Reading a nanobody interface on a DUF5615 domain protein, one mutant at a time

The target is a DUF5615 domain-containing protein from Bacteroidota, and the binder is a nanobody of 125 residues.

Target sequence: MRFLVDECTGTSVADWLKNENHDVYSVFEQWRGASDDAILEKCHQENYILISSDKDFGEMVFRNQKVHSGIILLRCSPNNFAKRIEVLSKLLKNYSDKLENNFVVVSNENVRIVEVN
Starting nanobody sequence: QVQLQESGGGLVQAGGSLRLSCAASGRTSDLVLVGWFRQAPGKEREFVATILLILGFTYYTDSVKGRFTISRDNAKNTVYLQMNSLKPDDTAVYYCAATTKLPRKQELPENWSYWGQGTQVTVSS

Structure prediction before any mutation:
């Protein structure tokens, strides 16, 4: 799968996804300082699923009705790398066919998949 | 299947306040948006406000910003519309509505799957 990991989510998530044989774009490593609008546009144009812990992307989709190729919003502890990877691993194992074009919120052990139309 | 029931409408003088309630029942766990539309006599149903249930984000039509507040009580499966500084132009039947998907254009009534029966709000000058 193709993922873009935003700057605040960091390189550890991006590196883990690369080791799992995904095509990964790391904003921290490759596009530091990119605006949220530019990030969403790139994800749509290049078919990346955005992984972010920044609620602003959810707000942009909700209020501004922005088009995207899928968003995974991580709402788990930012200082617990092992928990974030556990959550992502379970998400990719159990819901991989429901991630594209959808808005996904993941918090601890809870997953909510919101279809966007 | 979801059922929506509005309450709290009535007659109020201009400058007054009302609080509308929308109680949801049935399969409410799949709801994404709950919102309010209104319809004045001879006019099309128009968007008023909505709340994204999972994250609590709110969105308002321009004419009600600063006067109306949408909120939720998840324990009661209820969404509220607090209407302050009411004007005669706010007179309408107010409808609660809900979606199970996030629509591209949330202001369009045809993008909403569930509707209540409506509650009358009348603002006298």
């Amino acid at each position: 799968m193709r993922f873009l990991v935003d700057e605040c989510t960091g390189t550890s998530v991006a590196d883990w996804l690369k080791n799992e044989n995904h095509d990964v774009y790391s904003v921290f490593e490759q596009w530091r300082g990119a605006s949220d609008d530019a990030i969403l546009e790139k994800c749509h144009q290049e078919n990346y699923i955005l992984i972010s812990s920044d609620k602003d992307f959810g707000e942009m989709v909700f209020r501004n009705q922005k088009v995207h190729s899928g968003i995974i919003l991580l709402r788990c502890s930012p200082n617990n790398f092992a928990k974030r990877i556990e959550v992502l691993s379970k998400l990719l194992k159990n819901y991989s066919d429901k991630l594209e074009n959808n808005f996904v919120v993941v918090s601890n052990e809870n997953v909510r998949i919101v279809e966007v139309n | 299947q979801v059922q929506l029931q509005e309450s709290g409408g009535g007659l109020v003088q201009a400058g007054g306040s009302l609080r509308l309630s929308c109680a949801a029942s049935g399969r409410t766990s799949d709801l994404v948006l709950v919102g309010w539309f209104r319809q004045a006599p001879g006019k099309e149903r128009e968007f008023v406000a909505t709340i994204l249930l999972i994250l609590g984000f709110t969105y308002y039509t321009d004419s009600v910003k600063g006067r109306f507040t949408i909120s939720r009580d998840n324990a009661k499966n209820t969404v509220y519309l607090q209407m302050n500084s009411l004007k005669p132009d706010d007179t309408a039947v107010y409808y609660c509505a809900a979606t199970t998907k996030l629509p591209r254009k949330q202001e369009l009534p045809e993008n909403w799957s569930y509707w209540g029966q409506g509650t009358q709000v009348t603002v006298s000058s």

Both chains are numbered sequentially, so nanobody positions here do not follow an antibody numbering scheme. The structures and the binding changes below are computed; none of them is a measurement.

The site on the target combines a helix carrying Lys55, Gly58, Glu59, Phe62 and Arg63 with strands that contribute Leu73, Phe103, Val105, Arg112 and Val114. Gln65 and the stretch Glu115, Val116 and Asn117 lie in loops beside them. It is therefore a greasy surface with charged and polar groups around it.

All three binder loops take part in the starting model. In CDR1, Asp30 and Leu31 make backbone hydrogen bonds to target Arg112, while Val32 packs against Val114 and Leu33 against Phe62. In CDR2, Leu52, Phe57 and Tyr59 all meet Phe62, and Ile54 and Leu55 face the strands. In CDR3, Lys101 forms a salt bridge with target Glu115, and Leu102 pairs backbone to backbone with Glu115 and Asn117. Each mutant below is built on the current lead and compared with it.

1. The first mutant carries F57W, in CDR2. The binder's Phe57 lies against target Lys55, Gly58, Glu59 and Phe62. With tryptophan there, the modelled interface improves, and F57W joins the current lead. Trp57 keeps all four contacts and adds Leu73 and Phe103 on the neighbouring strands. The likely reason is size: a larger aromatic side chain can cover more of this greasy surface.

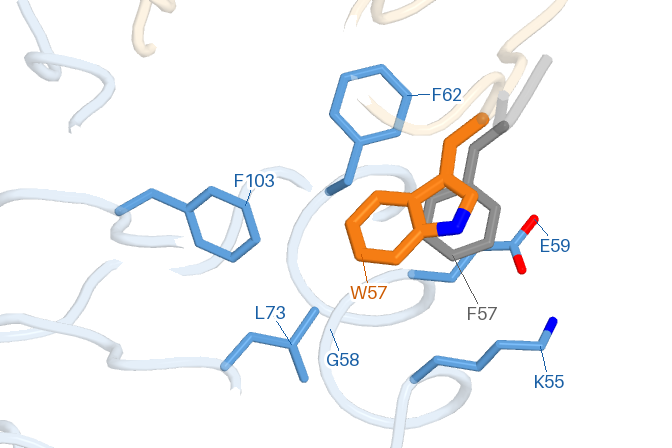
Close-up of F57W, with the old side chain in gray, the new one in orange and target residues Lys55, Gly58, Glu59, Phe62, Leu73 and Phe103 in blue. Each close-up shows one of several predicted models, with close polar atoms joined by dashes; the discussion ignores those that don't recur across predictions.

2. The next mutant combines I54Y + K101V. In the current lead, binder Ile54 packs on target Arg112, while Lys101 packs on Glu115 and Asn117 and forms a salt bridge with Glu115. Predicted binding is reduced, so neither mutation is kept. Tyr54 actually gains contacts, packing on Val105 as well as Arg112 and hydrogen bonding to Asn110. Val101, however, touches only Asn117. Losing the charge pair with Glu115 may outweigh the gains, though the two mutations are not tested separately.

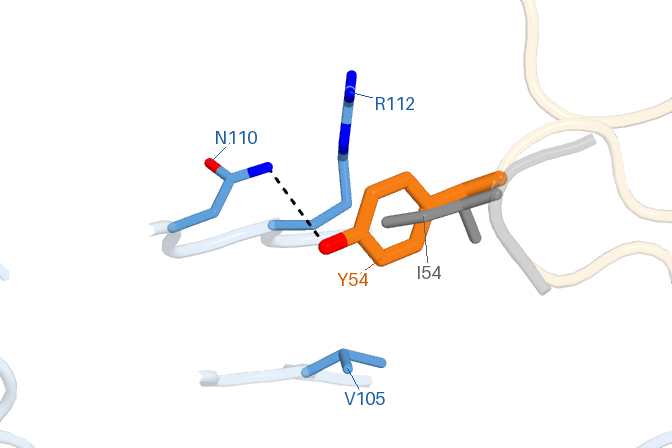
Close-up of I54Y, with target residues Val105, Asn110 and Arg112.

3. L52I + E107D makes two conservative-looking swaps. Binder Leu52 packs on target Phe62, and Glu107, in CDR3, hydrogen bonds to Gln65. The modelled interface deteriorates badly, and the current lead stands. The model no longer places either new residue reliably, so there are no contacts from which to explain the loss. One possibility is that the shape of isoleucine or the shorter reach of aspartate suits the site less well, but the pair cannot be untangled.

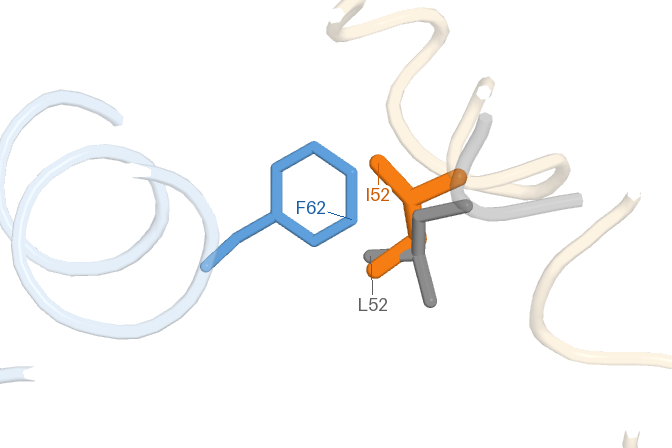
Close-up of L52I, with target residue Phe62.

4. Position 52 returns in L52M + P103L. Leu52 still packs on target Phe62, while Pro103, in CDR3, only brushes Asn117. Predicted binding is improved, and both mutations enter the current lead. Met52 now reaches Phe103 as well as Phe62, and Leu103 lightly touches Gln65 and Asn117. Nearby, binder Leu102 also gains packing on Phe103. Methionine's long, flexible side chain may help to bridge the two phenylalanines, but the credit belongs to the pair.

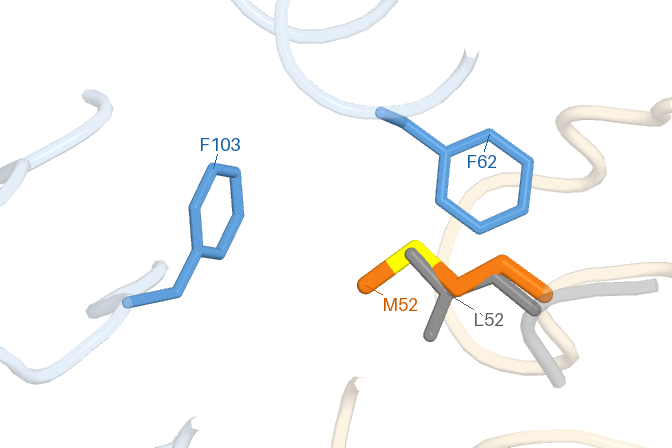
Close-up of L52M, with target residues Phe62 and Phe103.

5. This mutant joins L31F in CDR1 with Y59P in CDR2. Leu31 offers target Arg112 a backbone hydrogen bond, and Tyr59 packs on Arg63. The result is a plain loss in predicted binding, and the current lead is unchanged. Phe31 keeps the backbone bond, but Pro59 leaves Arg63 and rests on Phe62 instead. Losing an aromatic ring beside the positively charged Arg63 is a plausible cost, although L31F may also contribute.

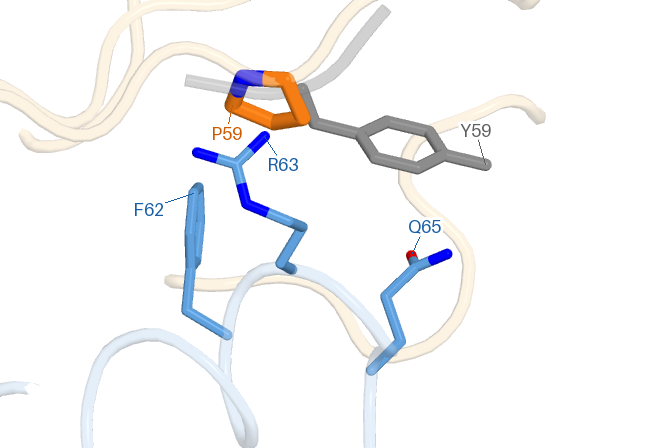
Close-up of Y59P, with target residues Phe62, Arg63 and Gln65.

6. D30M + L102D changes one residue in CDR1 and one in CDR3. Asp30 makes a backbone hydrogen bond to target Arg112. Leu102 packs on Phe62, Phe103, Val114 and Val116, and its backbone pairs with Glu115 and Asn117. Predicted binding is strongly reduced, and both mutations are dropped. Neither Met30 nor Asp102 settles into a trustworthy position. A negative charge would be expected to fit poorly among four greasy target residues, but D30M cannot be excluded as a cause.

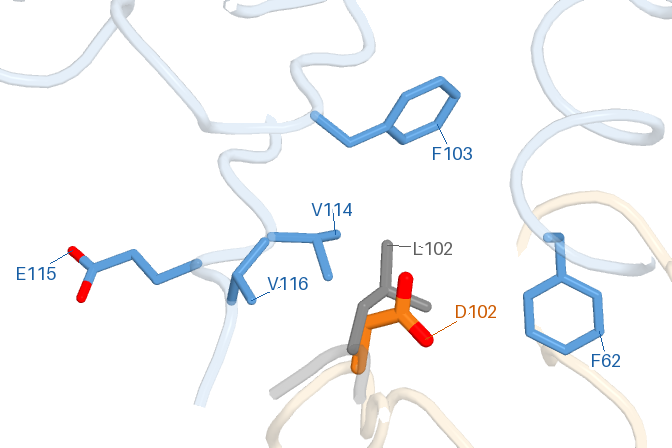
Close-up of L102D, with target residues Phe62, Phe103, Val114, Glu115 and Val116.

7. L102A tests the same CDR3 position alone. The leucine it replaces has the four greasy contacts and two backbone partners just described. Here too the modelled interface deteriorates by a large margin, and Leu102 stays in the lead. Ala102 keeps its backbone bonds to target Glu115 and Asn117 but packs only on Val116. With one mutation to consider, the inference is firmer: the backbone pairing is not enough, and the bulk of the leucine side chain matters.

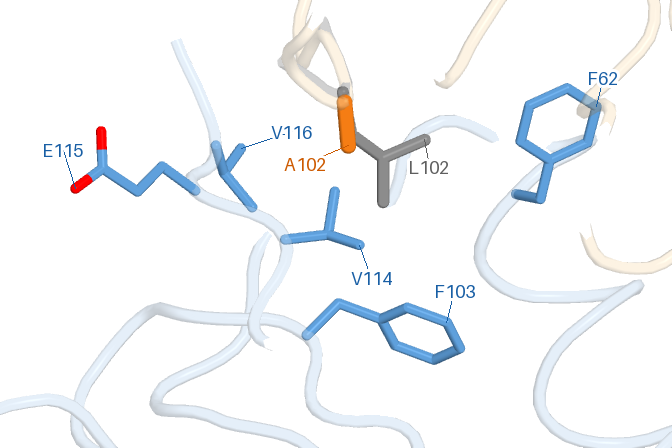
Close-up of L102A, with target residues Phe62, Phe103, Val114, Glu115 and Val116.

8. S29F + V32P alters CDR1 twice. Ser29 merely grazes target Arg112, whereas Val32 packs on Val114. The pair lowers predicted binding, and the lead keeps its original CDR1. The direct contacts of both positions survive, but binder Asp30 loses its backbone bond to Arg112 and Leu102 loses its packing on Phe62. Proline restricts the backbone, so it may disturb the loop around it; the bulky Phe29 could do so too.

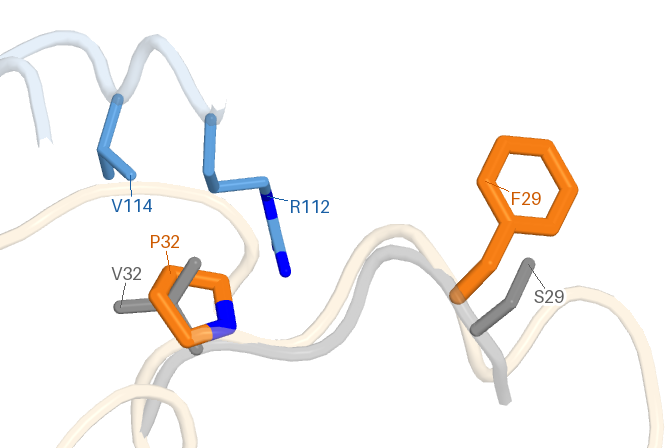
Close-up of V32P and S29F, with target residues Arg112 and Val114.

9. Q106R + L108K places two positive charges in CDR3. Gln106 packs on target Gln65, and Leu108 has no steady target contact. Predicted binding is improved, and both mutations are carried forward. The side chain of Arg106 hydrogen bonds to the backbone of Phe62 and Arg63 while still packing on Gln65. Binder Arg104 also gains a backbone hydrogen bond to Gln65. Lys108 remains without a steady partner, so the longer, polar Arg106 is the likelier contributor, though this is not isolated.

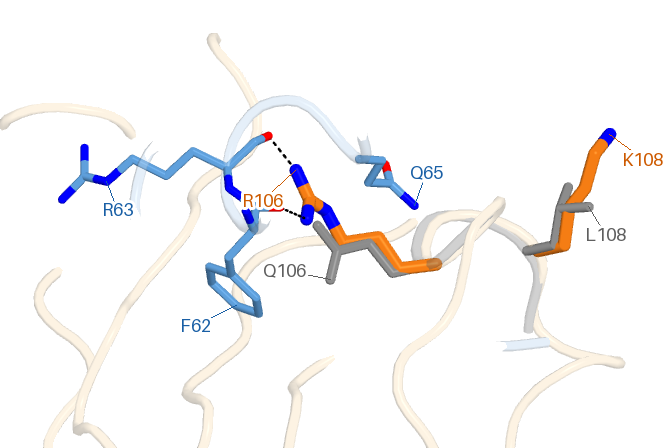
Close-up of Q106R and L108K, with target residues Phe62, Arg63 and Gln65.

10. L55G + W57F works on CDR2. Leu55 lightly touches target Leu73, Phe103 and Val105, and Trp57 packs on Gly58, Glu59, Phe62, Leu73 and Phe103. The modelled interface becomes far worse, so Leu55 and Trp57 remain. Phe57 keeps every one of Trp57's partners, while Gly55 only brushes Arg75. Removing the greasy side chain at 55 and shrinking the ring at 57 could both hurt, but the contact changes look too small to explain so large a drop.

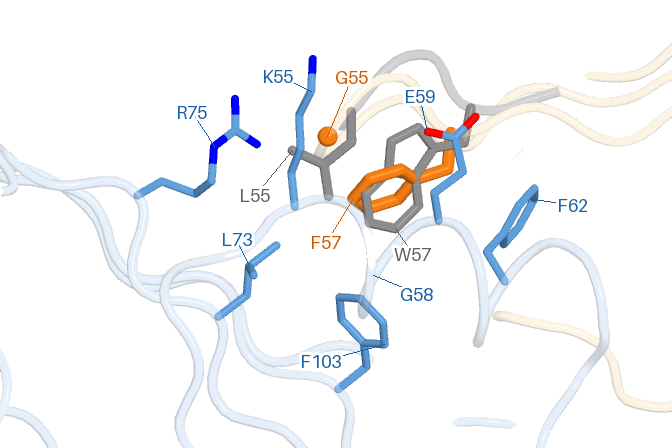
Close-up of W57F and L55G, with target residues Lys55, Gly58, Glu59, Phe62, Leu73, Arg75 and Phe103.

11. Y59G is a single mutation in CDR2, where Tyr59 packs on target Arg63. Predicted binding is reduced, and the tyrosine is retained. Gly59 does no more than graze Phe62, and binder Arg104 loses its backbone bond to Gln65. Because nothing else is mutated, the loss can be assigned to this position. Glycine has no side chain with which to cover Arg63, which is probably the main cost.

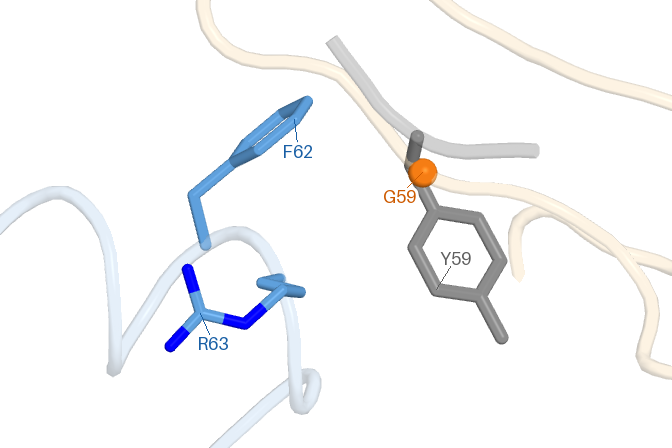
Close-up of Y59G, with target residues Phe62 and Arg63.

12. L31P is also tested alone. The binder's Leu31 contributes a backbone hydrogen bond to target Arg112. Predicted binding is essentially unchanged, and the current lead keeps Leu31. Pro31 has no steady target contact, although Leu55 picks up packing on Arg75. The bond from position 31 therefore seems to matter little, perhaps because other binder residues still hold Arg112.

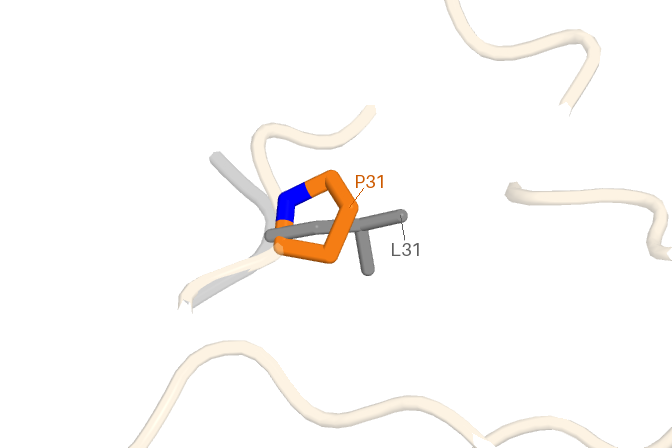
Close-up of L31P, where no target residue is close enough to be drawn.

13. L33E + I54A pairs a new charge in CDR1 with a smaller side chain in CDR2. Leu33 packs on target Phe62, and Ile54 packs on Arg112. Together the mutations cause a large fall in predicted binding, and neither is kept. Glu33 and Ala54 still touch the same residues, but Asp30 loses its backbone bond to Arg112. A charged group against Phe62 is a likely penalty, with the lost bulk at 54 a possible second one.

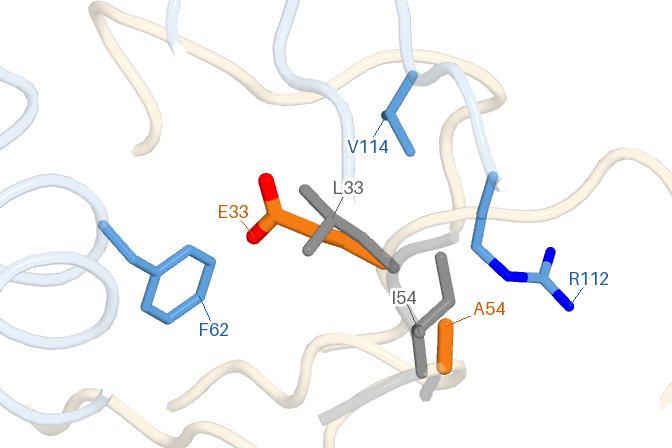
Close-up of I54A and L33E, with target residues Phe62, Arg112 and Val114.

14. L33F keeps position 33 greasy but makes it larger. Leu33 packs on target Phe62. The modelled interface deteriorates, though less drastically than in the previous mutant, and Leu33 stays. Phe33 holds on to Phe62, yet Met52 loses that residue and Leu102 loses both Phe62 and Phe103. Tyr59, Leu103 and Arg104 gain some packing in exchange. The bigger ring may crowd its neighbours away from the Phe62 surface.

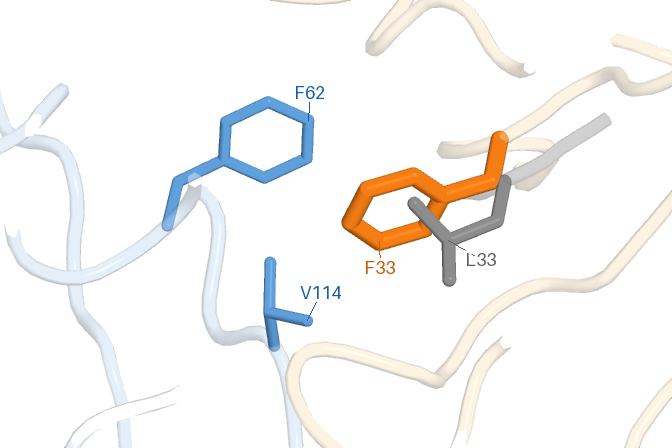
Close-up of L33F, with target residues Phe62 and Val114.

15. L102V + R106Y changes two CDR3 contact residues. Leu102 packs on target Phe62, Phe103, Val114 and Val116 and pairs with the backbone of Glu115 and Asn117; Arg106 hydrogen bonds to the backbone of Phe62 and Arg63 and packs on Gln65. Predicted binding falls sharply, leaving the lead as it was. The model gives no dependable placement for Val102 or Tyr106. Valine is shorter than leucine and tyrosine lacks arginine's charge, but the individual effects remain unknown.

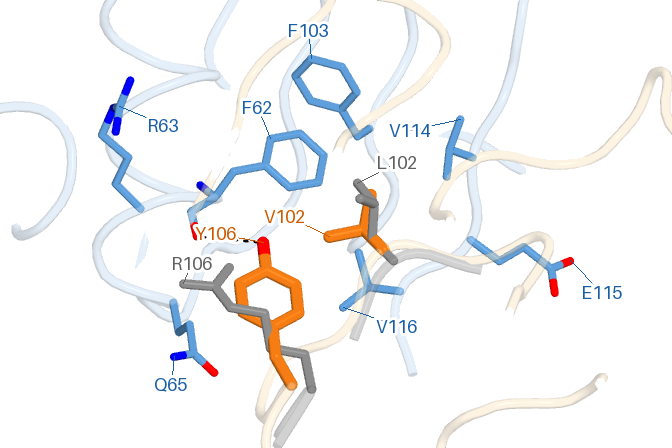
Close-up of L102V and R106Y, with target residues Phe62, Arg63, Gln65, Phe103, Val114, Glu115 and Val116.

16. V32T + L102Q introduces polar side chains in CDR1 and CDR3. Val32 packs on target Val114, and Leu102 has the greasy and backbone contacts already described. The modelled interface is much worse, and both mutations are rejected. Thr32 keeps Val114 and gains a hydrogen bond to Arg112. Gln102 keeps its backbone pairing but loses all its side-chain packing, and binder Lys101 loses its salt bridge with Glu115. A polar group suits the greasy surface under position 102 poorly, which probably accounts for much of the loss.

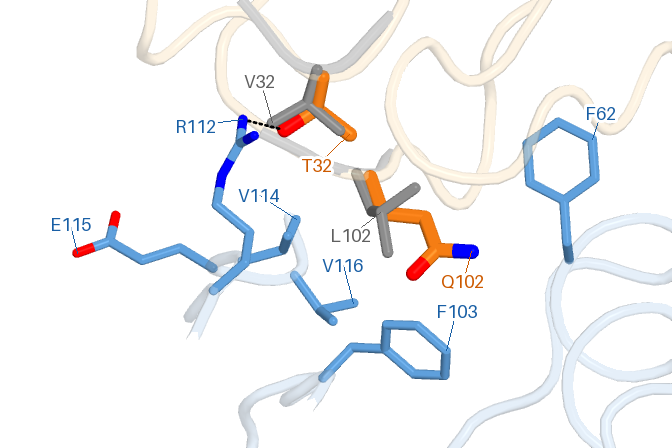
Close-up of L102Q and V32T, with target residues Phe62, Phe103, Arg112, Val114, Glu115 and Val116.

17. L103G removes a CDR3 side chain that only brushes target Gln65 and Asn117. Predicted binding drops heavily, and Leu103 remains in the lead. Gly103 brushes the same two residues, so its own contacts explain nothing. Its neighbours do change: Leu102 loses its backbone bond with Asn117, and Arg104 no longer packs there. Glycine's flexibility may loosen the loop that presents them.

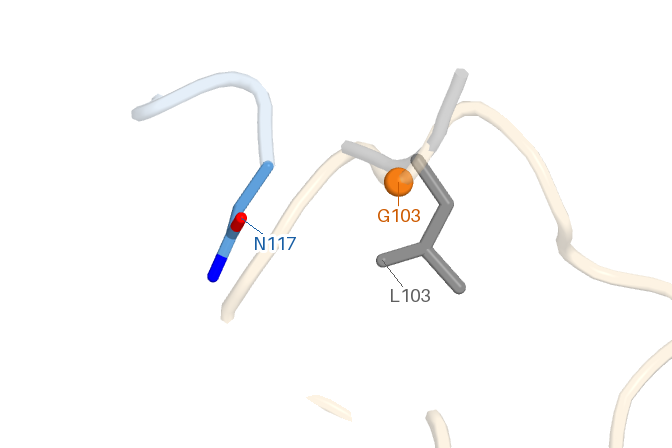
Close-up of L103G, with target residue Asn117.

18. W57F + K105L returns to the CDR2 tryptophan and adds a CDR3 mutation. Trp57 packs on target Gly58, Glu59, Phe62, Leu73 and Phe103, while Lys105 barely meets Gln65 and Asn117. The predicted loss is large, and the current lead survives intact. Phe57 touches Lys55, Gly58, Glu59 and Phe62 but gives up Leu73 and Phe103. Tyr59 also leaves Arg63. The smaller ring's shorter reach is a reasonable explanation, with some doubt because K105L is present too.

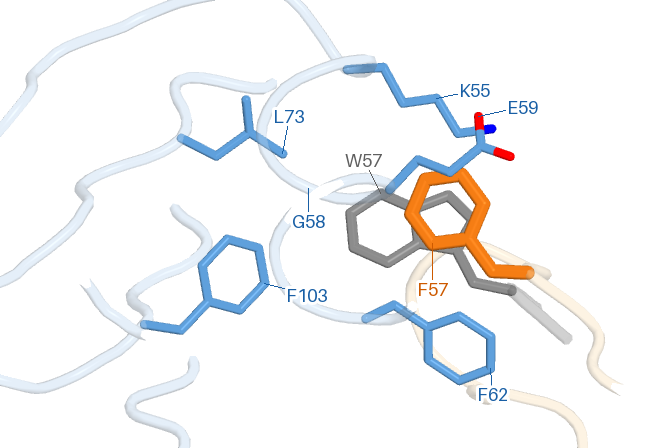
Close-up of W57F, with target residues Lys55, Gly58, Glu59, Phe62, Leu73 and Phe103.

The best design overall is the mutant from paragraph 9, which carries F57W + L52M + P103L + Q106R + L108K. Its predicted binding is far better than that of the starting nanobody.

Final nanobody sequence: QVQLQESGGGLVQAGGSLRLSCAASGRTSDLVLVGWFRQAPGKEREFVATIMLILGWTYYTDSVKGRFTISRDNAKNTVYLQMNSLKPDDTAVYYCAATTKLLRKREKPENWSYWGQGTQVTVSS

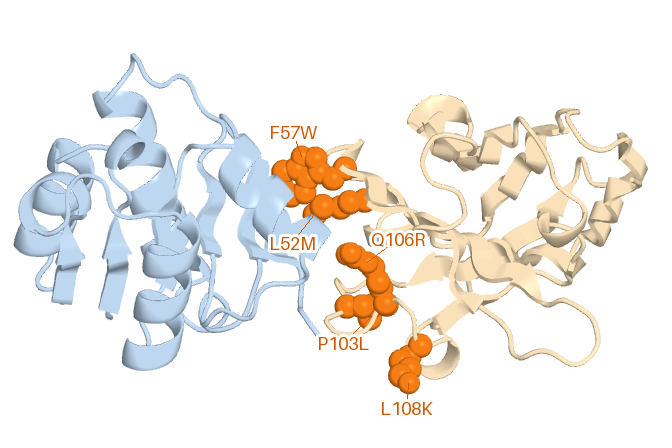
The whole final complex, with the target in pale blue, the binder in pale orange and the side chains that differ from the start as orange spheres.

What this target wants, according to the predictions, is a greasy core that fits closely, with polar and charged contacts around it. Leucine at 102 is the clearest requirement. Alanine alone is far worse there, and aspartate, valine and glutamine all appear in mutants that fail badly. At 57 the predictions favor tryptophan: it improves on phenylalanine when tested alone, and both mutants that reverse it lose heavily, though each carries a second mutation.

Around target Phe62, position 33 favors leucine over the larger phenylalanine, and glutamate also looks unsuitable. Methionine at 52 belongs to an improving pair and isoleucine to a failing one, so a long, flexible greasy side chain is a sensible but unproven choice. Tyrosine at 59 is worth keeping beside target Arg63, since glycine alone weakens the prediction and proline does so in a pair. Leucine at 103 is clearly preferred to glycine, despite its slight direct contact.

At the rim, the predictions support lysine at 101 facing target Glu115 and arginine at 106 reaching the backbone of Phe62 and Arg63, but both lessons rest on paired mutations. The same caution applies to keeping valine at 32, isoleucine at 54 and leucine at 55. Position 31 is more forgiving, since proline there changes almost nothing.

The main things to avoid are polar, charged or undersized side chains at 102, extra bulk at 33, and glycine at 59 or 103. A contact count can also mislead: several mutants keep or gain contacts and are still predicted to bind less well.